# Reading a nanobody interface on a UspA domain

The target, a UspA domain-containing protein: MPGSPRDLDAILAPIDGSDCSFRALEFATGMAAQYDATLDVVHVTDEESAATDDLRTRARTLLDAAAIPTDLEVVEELDLEFRPAEQVGKTVLHLVTDRGYDHVVMGHHGSGTFERALIGSAAETVVEADRVPVTIVP

The starting binder, a nanobody: EVKLVESGGGLVQPGGSLRLSCAASGSDPSLSYMGWYRQTPGKQRDLVADILGDDLTFYGDSVKGRFTISRDNTKNTVYLQMNSLKPEDTAVYYCYGKKNLRDKYWGQGTQVTVSS

The predicted pose of the binder on its target:
């Protein structure tokens, strides 16, 4: 038999607290439901803080509303002082490589917005690597 | 447990070349992420280059265009080809790798000296 297209099975959604990243997460919950896929949600940081707890709470609320039983995973990563967006993007690619996600959903800030979230620049790194299908949500 | 062993360091004249190797060994030595950092006395460690999977590479700005990272997965070995060496490249070069994002491994380092 010729190979069948692979169904979408496992989605990764990185978030950074920006409204754009949460719009991306909401889209990802819809995609997961449509394809009966798993959804993992991650936040990359150099140190957990009260802001990390706020992210967990906001993500939990959205995931509960979508009946998705996952919790936000916080990934503590190397020194983000230099090129933090590139380091976040590399961490996303490392997760894809090690855990086998077949789709990534990320936020993006269009021209003219004043919020230059780390995720938007990290998305450039992920897209340019050309290793996994990526949905960019404005 | 993974052990990283560097080789290939030494003394070289400005404009010269060296090739560093880092072999991973142990009970499960396959690492999806491997790379090189360097450190000069009194300074913080700098990323030189890394490779994820077979061929996704990243380089520090000061070495881009001069250094090339590659790997041979059949030997669990990563290489750093260093061309057009400059005195400011003098440092201890450390191999680095990650497994599961949490298990981090460092080599013992190999000295590279570029005499002016």
């Amino acid at each position: 038999m010729p190979g069948s297209p692979r169904d979408l099975d496992a989605i990764l959604a990185p978030i950074d607290g920006s409204d754009c990243s949460f719009r991306a997460l909401e889209f990802a919950t819809g995609m997961a439901a449509q394809y009966d896929a798993t959804l993992d949600v991650v936040h990359v940081t150099d140190e957990e803080s009260a802001a990390t707890d706020d992210l967990r709470t906001r993500a939990r609320t959205l995931l509960d509303a979508a009946a998705i039983p996952t919790d936000l995973e916080v990934v503590e990563e190397l020194d983000l002082e230099f090129r933090p967006a590139e380091q976040v993007g590399k961490t996303v690619l490392h997760l894809v490589t090690d855990r086998g996600y077949d789709h990534v959903v990320m936020g993006h800030h269009g021209s003219g917005t004043f919020e230059r979230a780390l995720i938007g620049s990290a998305a450039e790194t992920v897209v340019e690597a050309d290793r996994v299908p990526v949905t960019i949500v404005p | 447990e993974v052990k990283l062993v560097e080789s290939g360091g030494g003394l070289v004249q400005p404009g010269g070349s060296l090739r560093l190797s880092c072999a991973a060994s142990g009970s499960d030595p396959s690492l999806s992420y491997m790379g090189w950092y360097r450190q000069t006395p009194g300074k913080q460690r700098d990323l030189v280059a890394d490779i994820l999977g077979d061929d996704l590479t990243f380089y520090g700005d000061s070495v881009k265009g001069r250094f090339t990272i590659s790997r041979d997965n059949t030997k669990n070995t990563v290489y750093l080809q260093m061309n057009s060496l400059k005195p400011e490249d003098t440092a201890v070069y450390y191999c680095y790798g990650k497994k599961n994002l949490r298990d981090k491994y460092w080599g013992q380092g190999t000295q590279v000296t570029v005499s002016s």

The site centres on a target helix bearing Lys90, Leu93, His94 and Asp98, flanked by Val75 on a strand and by charged loops. The binder's three CDR loops all touch it. Numbering is sequential along each chain.

All structures and outcomes here are model predictions, and experiments might show otherwise. Each trial modifies the parent, the best design so far.

## Trial 1: Y33Q, Y96R, L101I

Binder Tyr33 (CDR1) rests on target His94. In CDR3, Tyr96 grazes target Leu78, and Leu101 sits against Val75, His94 and Leu95. Before ordering this variant, would you expect better or worse binding?

Result: Far worse, by prediction. No reliable pose emerges, and no single substitution can be blamed.

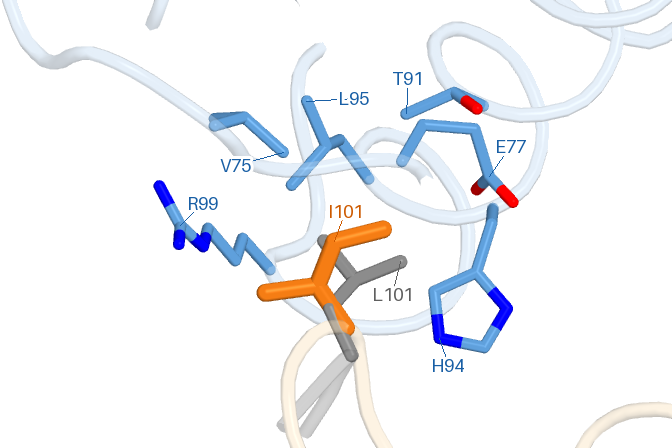
L101I near target Val75, His94 and Leu95, with the old side chain gray, the new orange and target residues blue. Each close-up shows one of several predicted models, with close polar atoms joined by dashes; the discussion ignores those that don't recur across predictions.

## Trial 2: Y33Q, R102Y

Binder Tyr33 leans on target His94, while Arg102 (CDR3) has no lasting partner. Do these substitutions affect binding?

Result: They seem to: predicted binding weakens. Tyr102 hydrogen-bonds to target Glu73, but Gln33 only brushes His94. Binder Ser32 also loses target Asp98, and binder Leu52 loses Thr97, suggesting a looser hold on the helix.

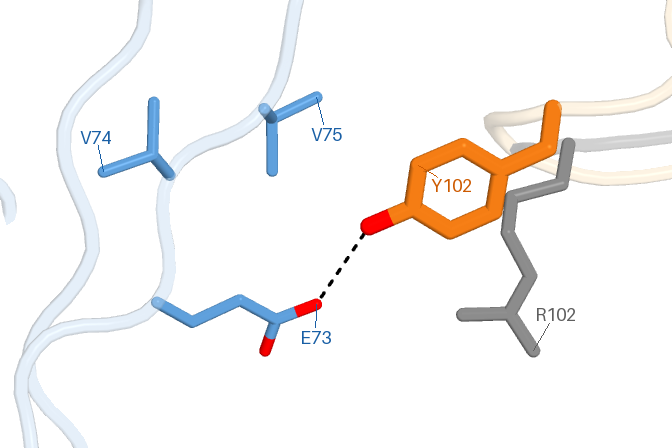
R102Y beside target Glu73, Val74 and Val75.

## Trial 3: F58L, N100P

Binder Phe58 (CDR2) lies against target Lys90, and Asn100 (CDR3) skims Asp98. What is the verdict?

Result: Unfavorable, with much weaker predicted binding and an uncertain pose. Leucine may cover less of the lysine, or proline may distort CDR3.

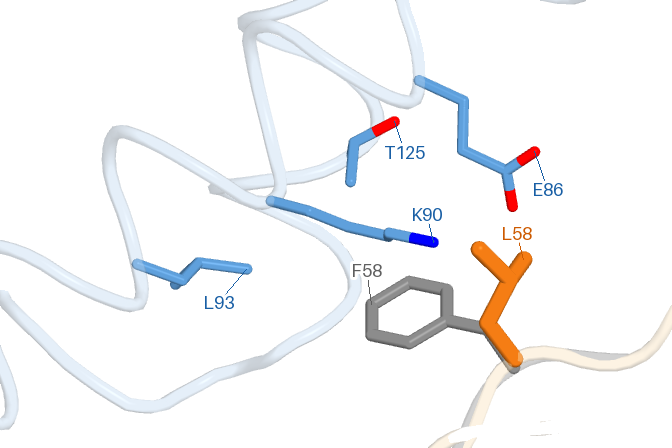
F58L laid onto the parent's pose, near target Lys90 and Leu93.

## Trial 4: Y33Q

This time only the binder ring resting on target His94 changes. Does the variant bind more or less avidly?

Result: Far less avidly, the prediction says, with no dependable pose. This parent apparently needs the ring's packing. Trial 2 fell less, hinting that Tyr102 partly compensates.

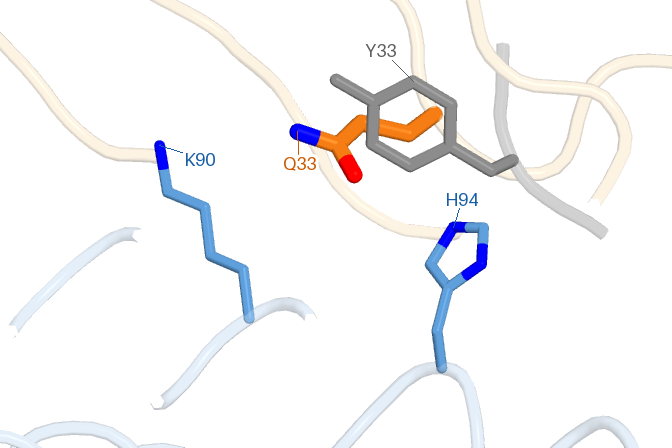
Y33Q near target Lys90 and His94.

## Trial 5: L52Y, F58D

In CDR2, binder Leu52 covers target Leu93, His94 and Thr97, and Phe58 meets Lys90. What do these substitutions do to binding?

Result: They greatly weaken predicted binding, leaving the pose unresolved. Tyrosine may crowd the helix, and aspartate, though opposite in charge to Lys90, gives up a broad nonpolar surface.

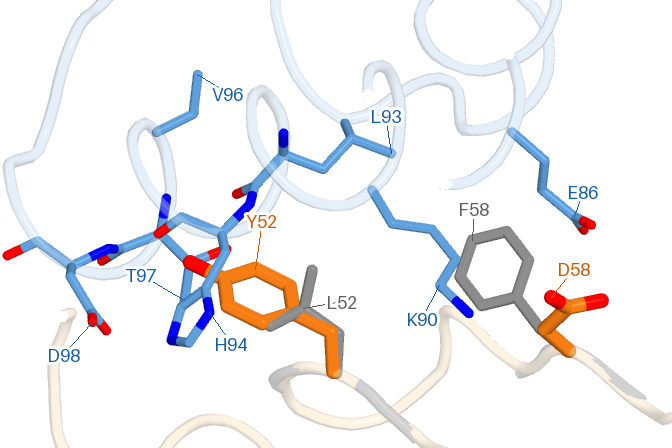
L52Y and F58D laid onto the parent's pose, along target Lys90, Leu93, His94 and Thr97.

## Trial 6: N100Y, L101H

Binder Asn100 hardly reaches target Asp98, whereas Leu101 nestles among Val75, His94 and Leu95. Does this variant bind more tightly?

Result: No; predicted binding is far weaker, without a credible pose. Polar histidine may suit that greasy patch poorly, though the bulky tyrosine could also be responsible.

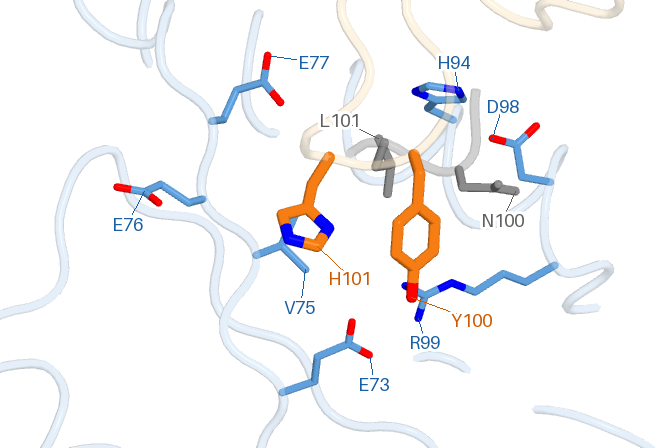
L101H and N100Y near target Val75, His94 and Asp98.

## Trial 7: L101K

Binder Leu101 touches target Val75, His94 and Leu95, with acidic Glu77 nearby. Would lysine here bind better or worse?

Result: Much worse in the model, which finds no settled pose. Placing a charge against nonpolar side chains probably costs more than nearby acids repay.

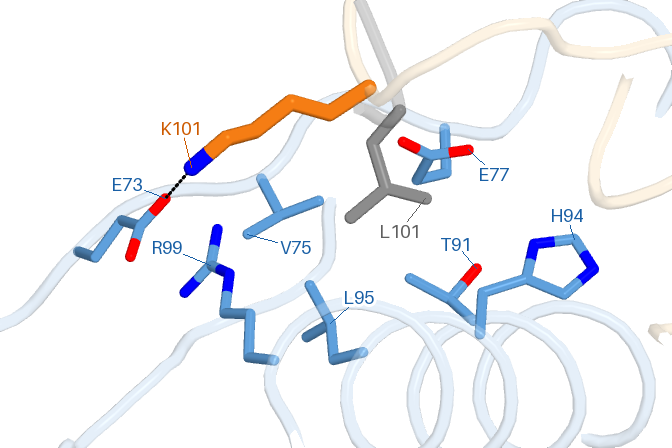
L101K among target Val75, Glu77, His94 and Leu95.

## Trial 8: L56F, F58Y, K104G

Binder Leu56 (CDR2) contacts target Leu93, Ala129 and Arg131, Phe58 contacts Lys90, and Lys104 (CDR3) grazes Leu78. Does changing all three matter?

Result: It seems to: predicted binding falls sharply and the pose becomes unreliable. Crowding in CDR2 or a floppier CDR3 could explain it.

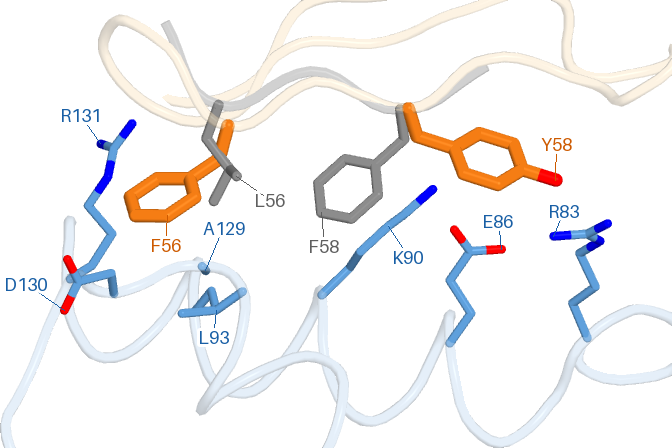
L56F and F58Y laid onto the parent's pose, near target Lys90, Leu93, Ala129 and Arg131.

## Trial 9: F58I, L101M

Binder Phe58 presses on target Lys90, and Leu101 on Val75, His94 and Leu95. What is the verdict on two nonpolar replacements?

Result: Unfavorable, with far weaker predicted binding and no trustworthy pose. Shape seems to matter beyond hydrophobicity at one or both positions.

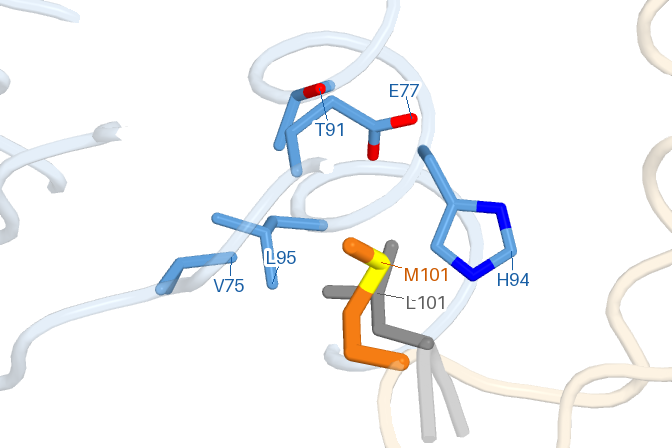
L101M near target Val75, His94 and Leu95.

## Trial 10: F58W

Binder Phe58 lies on target Lys90. With tryptophan there, is binding more or less avid?

Result: More avid, by prediction. Trp58 keeps Lys90 and also reaches Leu93, so the larger ring probably buries more of the helix. This variant becomes the parent.

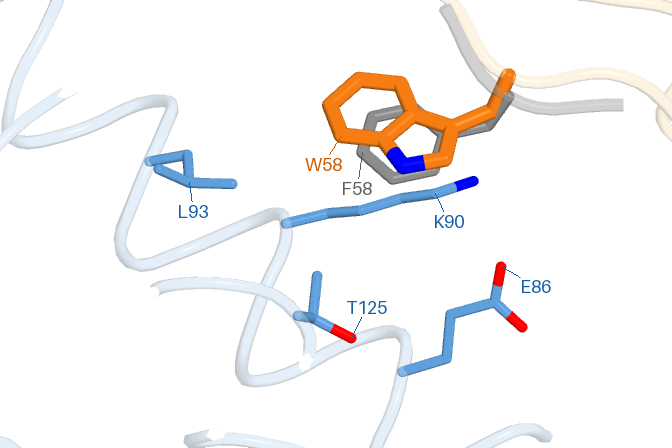
F58W beside target Lys90 and Leu93.

## Trial 11: D50I, L101A, K104L

Binder Asp50 (CDR2) forms a salt bridge with target Lys90. Leu101 touches Val75, Thr91, His94 and Leu95, while Lys104 skims Glu76, Glu77 and Leu78. What happens to binding?

Result: It weakens greatly in the model, and the pose is uncertain. The lost charges and alanine's small size are all plausible causes.

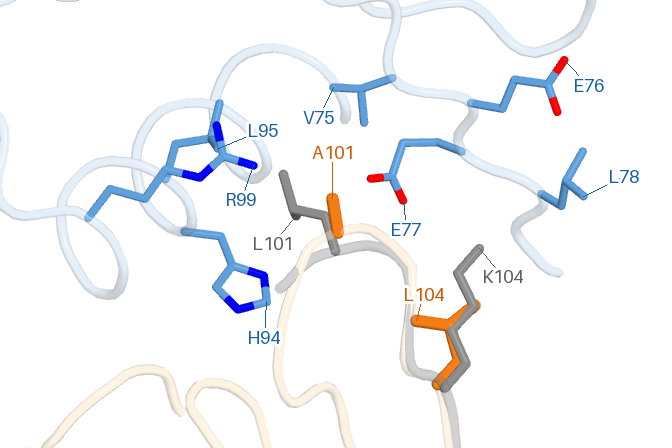
L101A and K104L laid onto the parent's pose, near target Val75, Glu77, Leu78 and Leu95.

## Trial 12: D55N, L56F

In CDR2, binder Asp55 pairs with target Arg131, and Leu56 rests on Ala129 and Arg131. Does this variant bind more tightly?

Result: No; predicted binding is much weaker, with no convincing pose. Asparagine cannot keep the salt bridge, and phenylalanine may be too bulky.

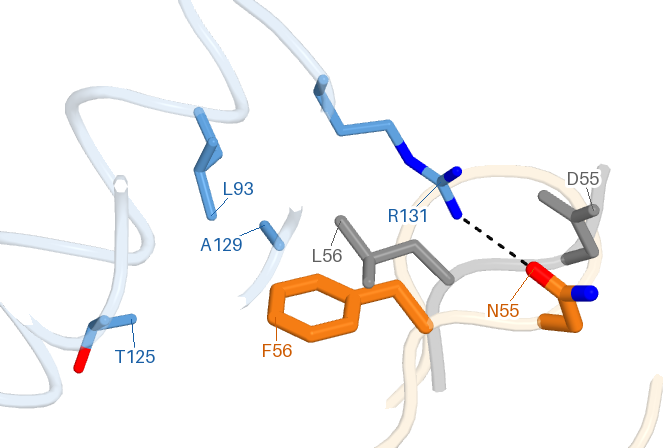
L56F and D55N near target Leu93, Ala129 and Arg131.

## Trial 13: S32L, Y96R, R102Y

Binder Ser32 (CDR1) hydrogen-bonds to target His94 and Asp98, while Tyr96 and Arg102 lack steady partners. Would you expect better or worse binding?

Result: Better; predicted binding improves. Leu32 lies against target His94, Thr97 and Asp98, Arg96 forms a salt bridge with Asp79, and Tyr102 hydrogen-bonds to Glu73. Together these seem to outweigh the loss of Ser32's hydrogen bonds and of packing by binder Leu52 on Thr97 and Lys98 on His94. All three substitutions join Trp58 in the parent.

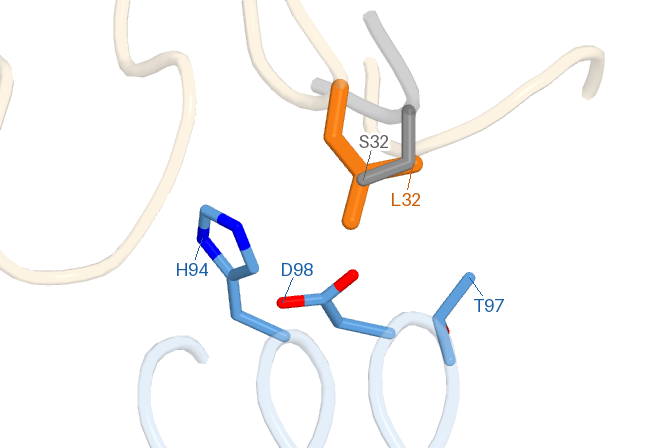
S32L beside target His94, Thr97 and Asp98.

## Trial 14: L56E, N100H

Binder Leu56 leans on target Ala129 and Arg131, and Asn100 brushes His94 and Asp98. Do these substitutions affect binding?

Result: They seem to: predicted binding drops steeply, with no secure pose. Glutamate could pair with Arg131 but sacrifices nonpolar packing, and histidine may contribute too.

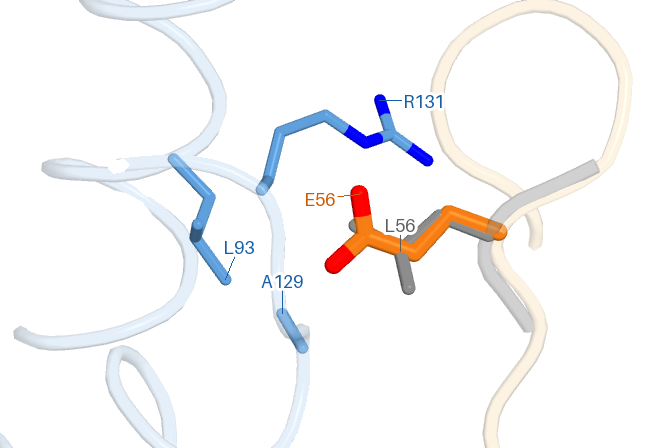
L56E laid onto the parent's pose, near target Leu93, Ala129 and Arg131.

## Trial 15: Y33Q, L101I

In this parent, binder Tyr33 only grazes target His94, and Leu101 contacts Val75, Thr91, His94 and Leu95. What is the verdict?

Result: Favorable, with stronger predicted binding, and both substitutions are kept. Gln33 hydrogen-bonds to His94, while Ile101 holds Val75, His94 and Leu95 but gives up Thr91. The pair was also part of trial 1, so context matters. Perhaps Leu32, now covering His94, makes the tyrosine ring dispensable.

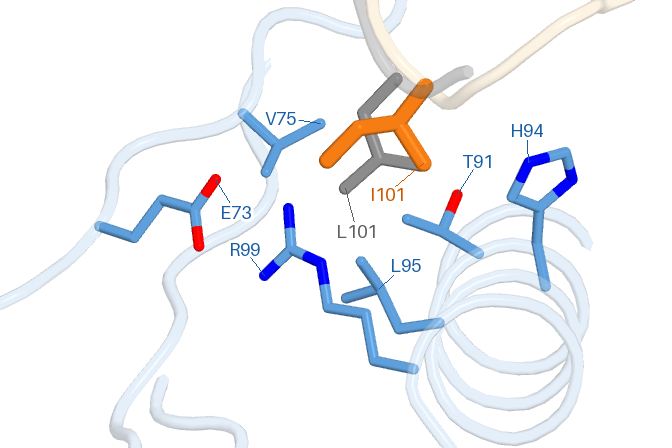
L101I among target Val75, His94 and Leu95.

## What this target wants

The best design overall: EVKLVESGGGLVQPGGSLRLSCAASGSDPSLLQMGWYRQTPGKQRDLVADILGDDLTWYGDSVKGRFTISRDNTKNTVYLQMNSLKPEDTAVYYCRGKKNIYDKYWGQGTQVTVSS

It carries S32L, Y33Q, F58W, Y96R, L101I and R102Y, and is predicted to bind far better than the start, with a confidently modelled interface.

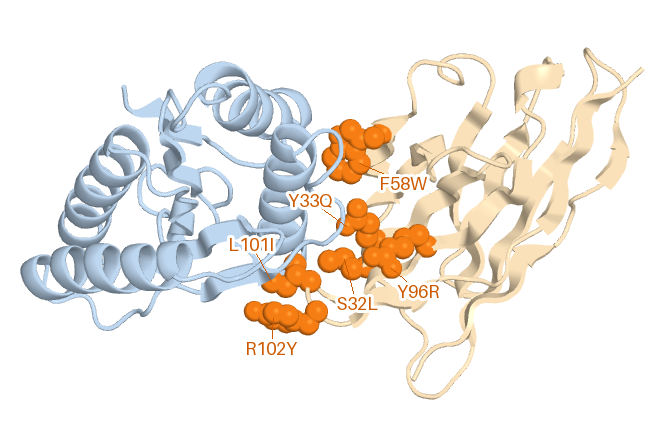
The final complex, with the target pale blue, the binder pale orange and side chains that differ from the start as orange spheres.

The predictions favor nonpolar cover for the target helix: leucines at binder positions 32, 52 and 56, tryptophan at 58 over Lys90 and Leu93, and leucine or isoleucine at 101 against Val75, His94 and Leu95.

Polar partners surround that core. Binder Asp50, Asp55 and Asp61 pair with target Lys90, Arg131 and Arg83, respectively, and binder Lys98 and Lys104 pair with Glu77. Binder Tyr102 hydrogen-bonds to target Glu73, and Gln33 to His94.

The predictions disfavor lysine at 101, and glutamine at 33 without supporting changes. Variants that shrink position 58, replace Leu52, Leu56 or Asn100, or neutralize Asp50 or Asp55 also fare badly, though only in combinations, so those individual warnings are less certain.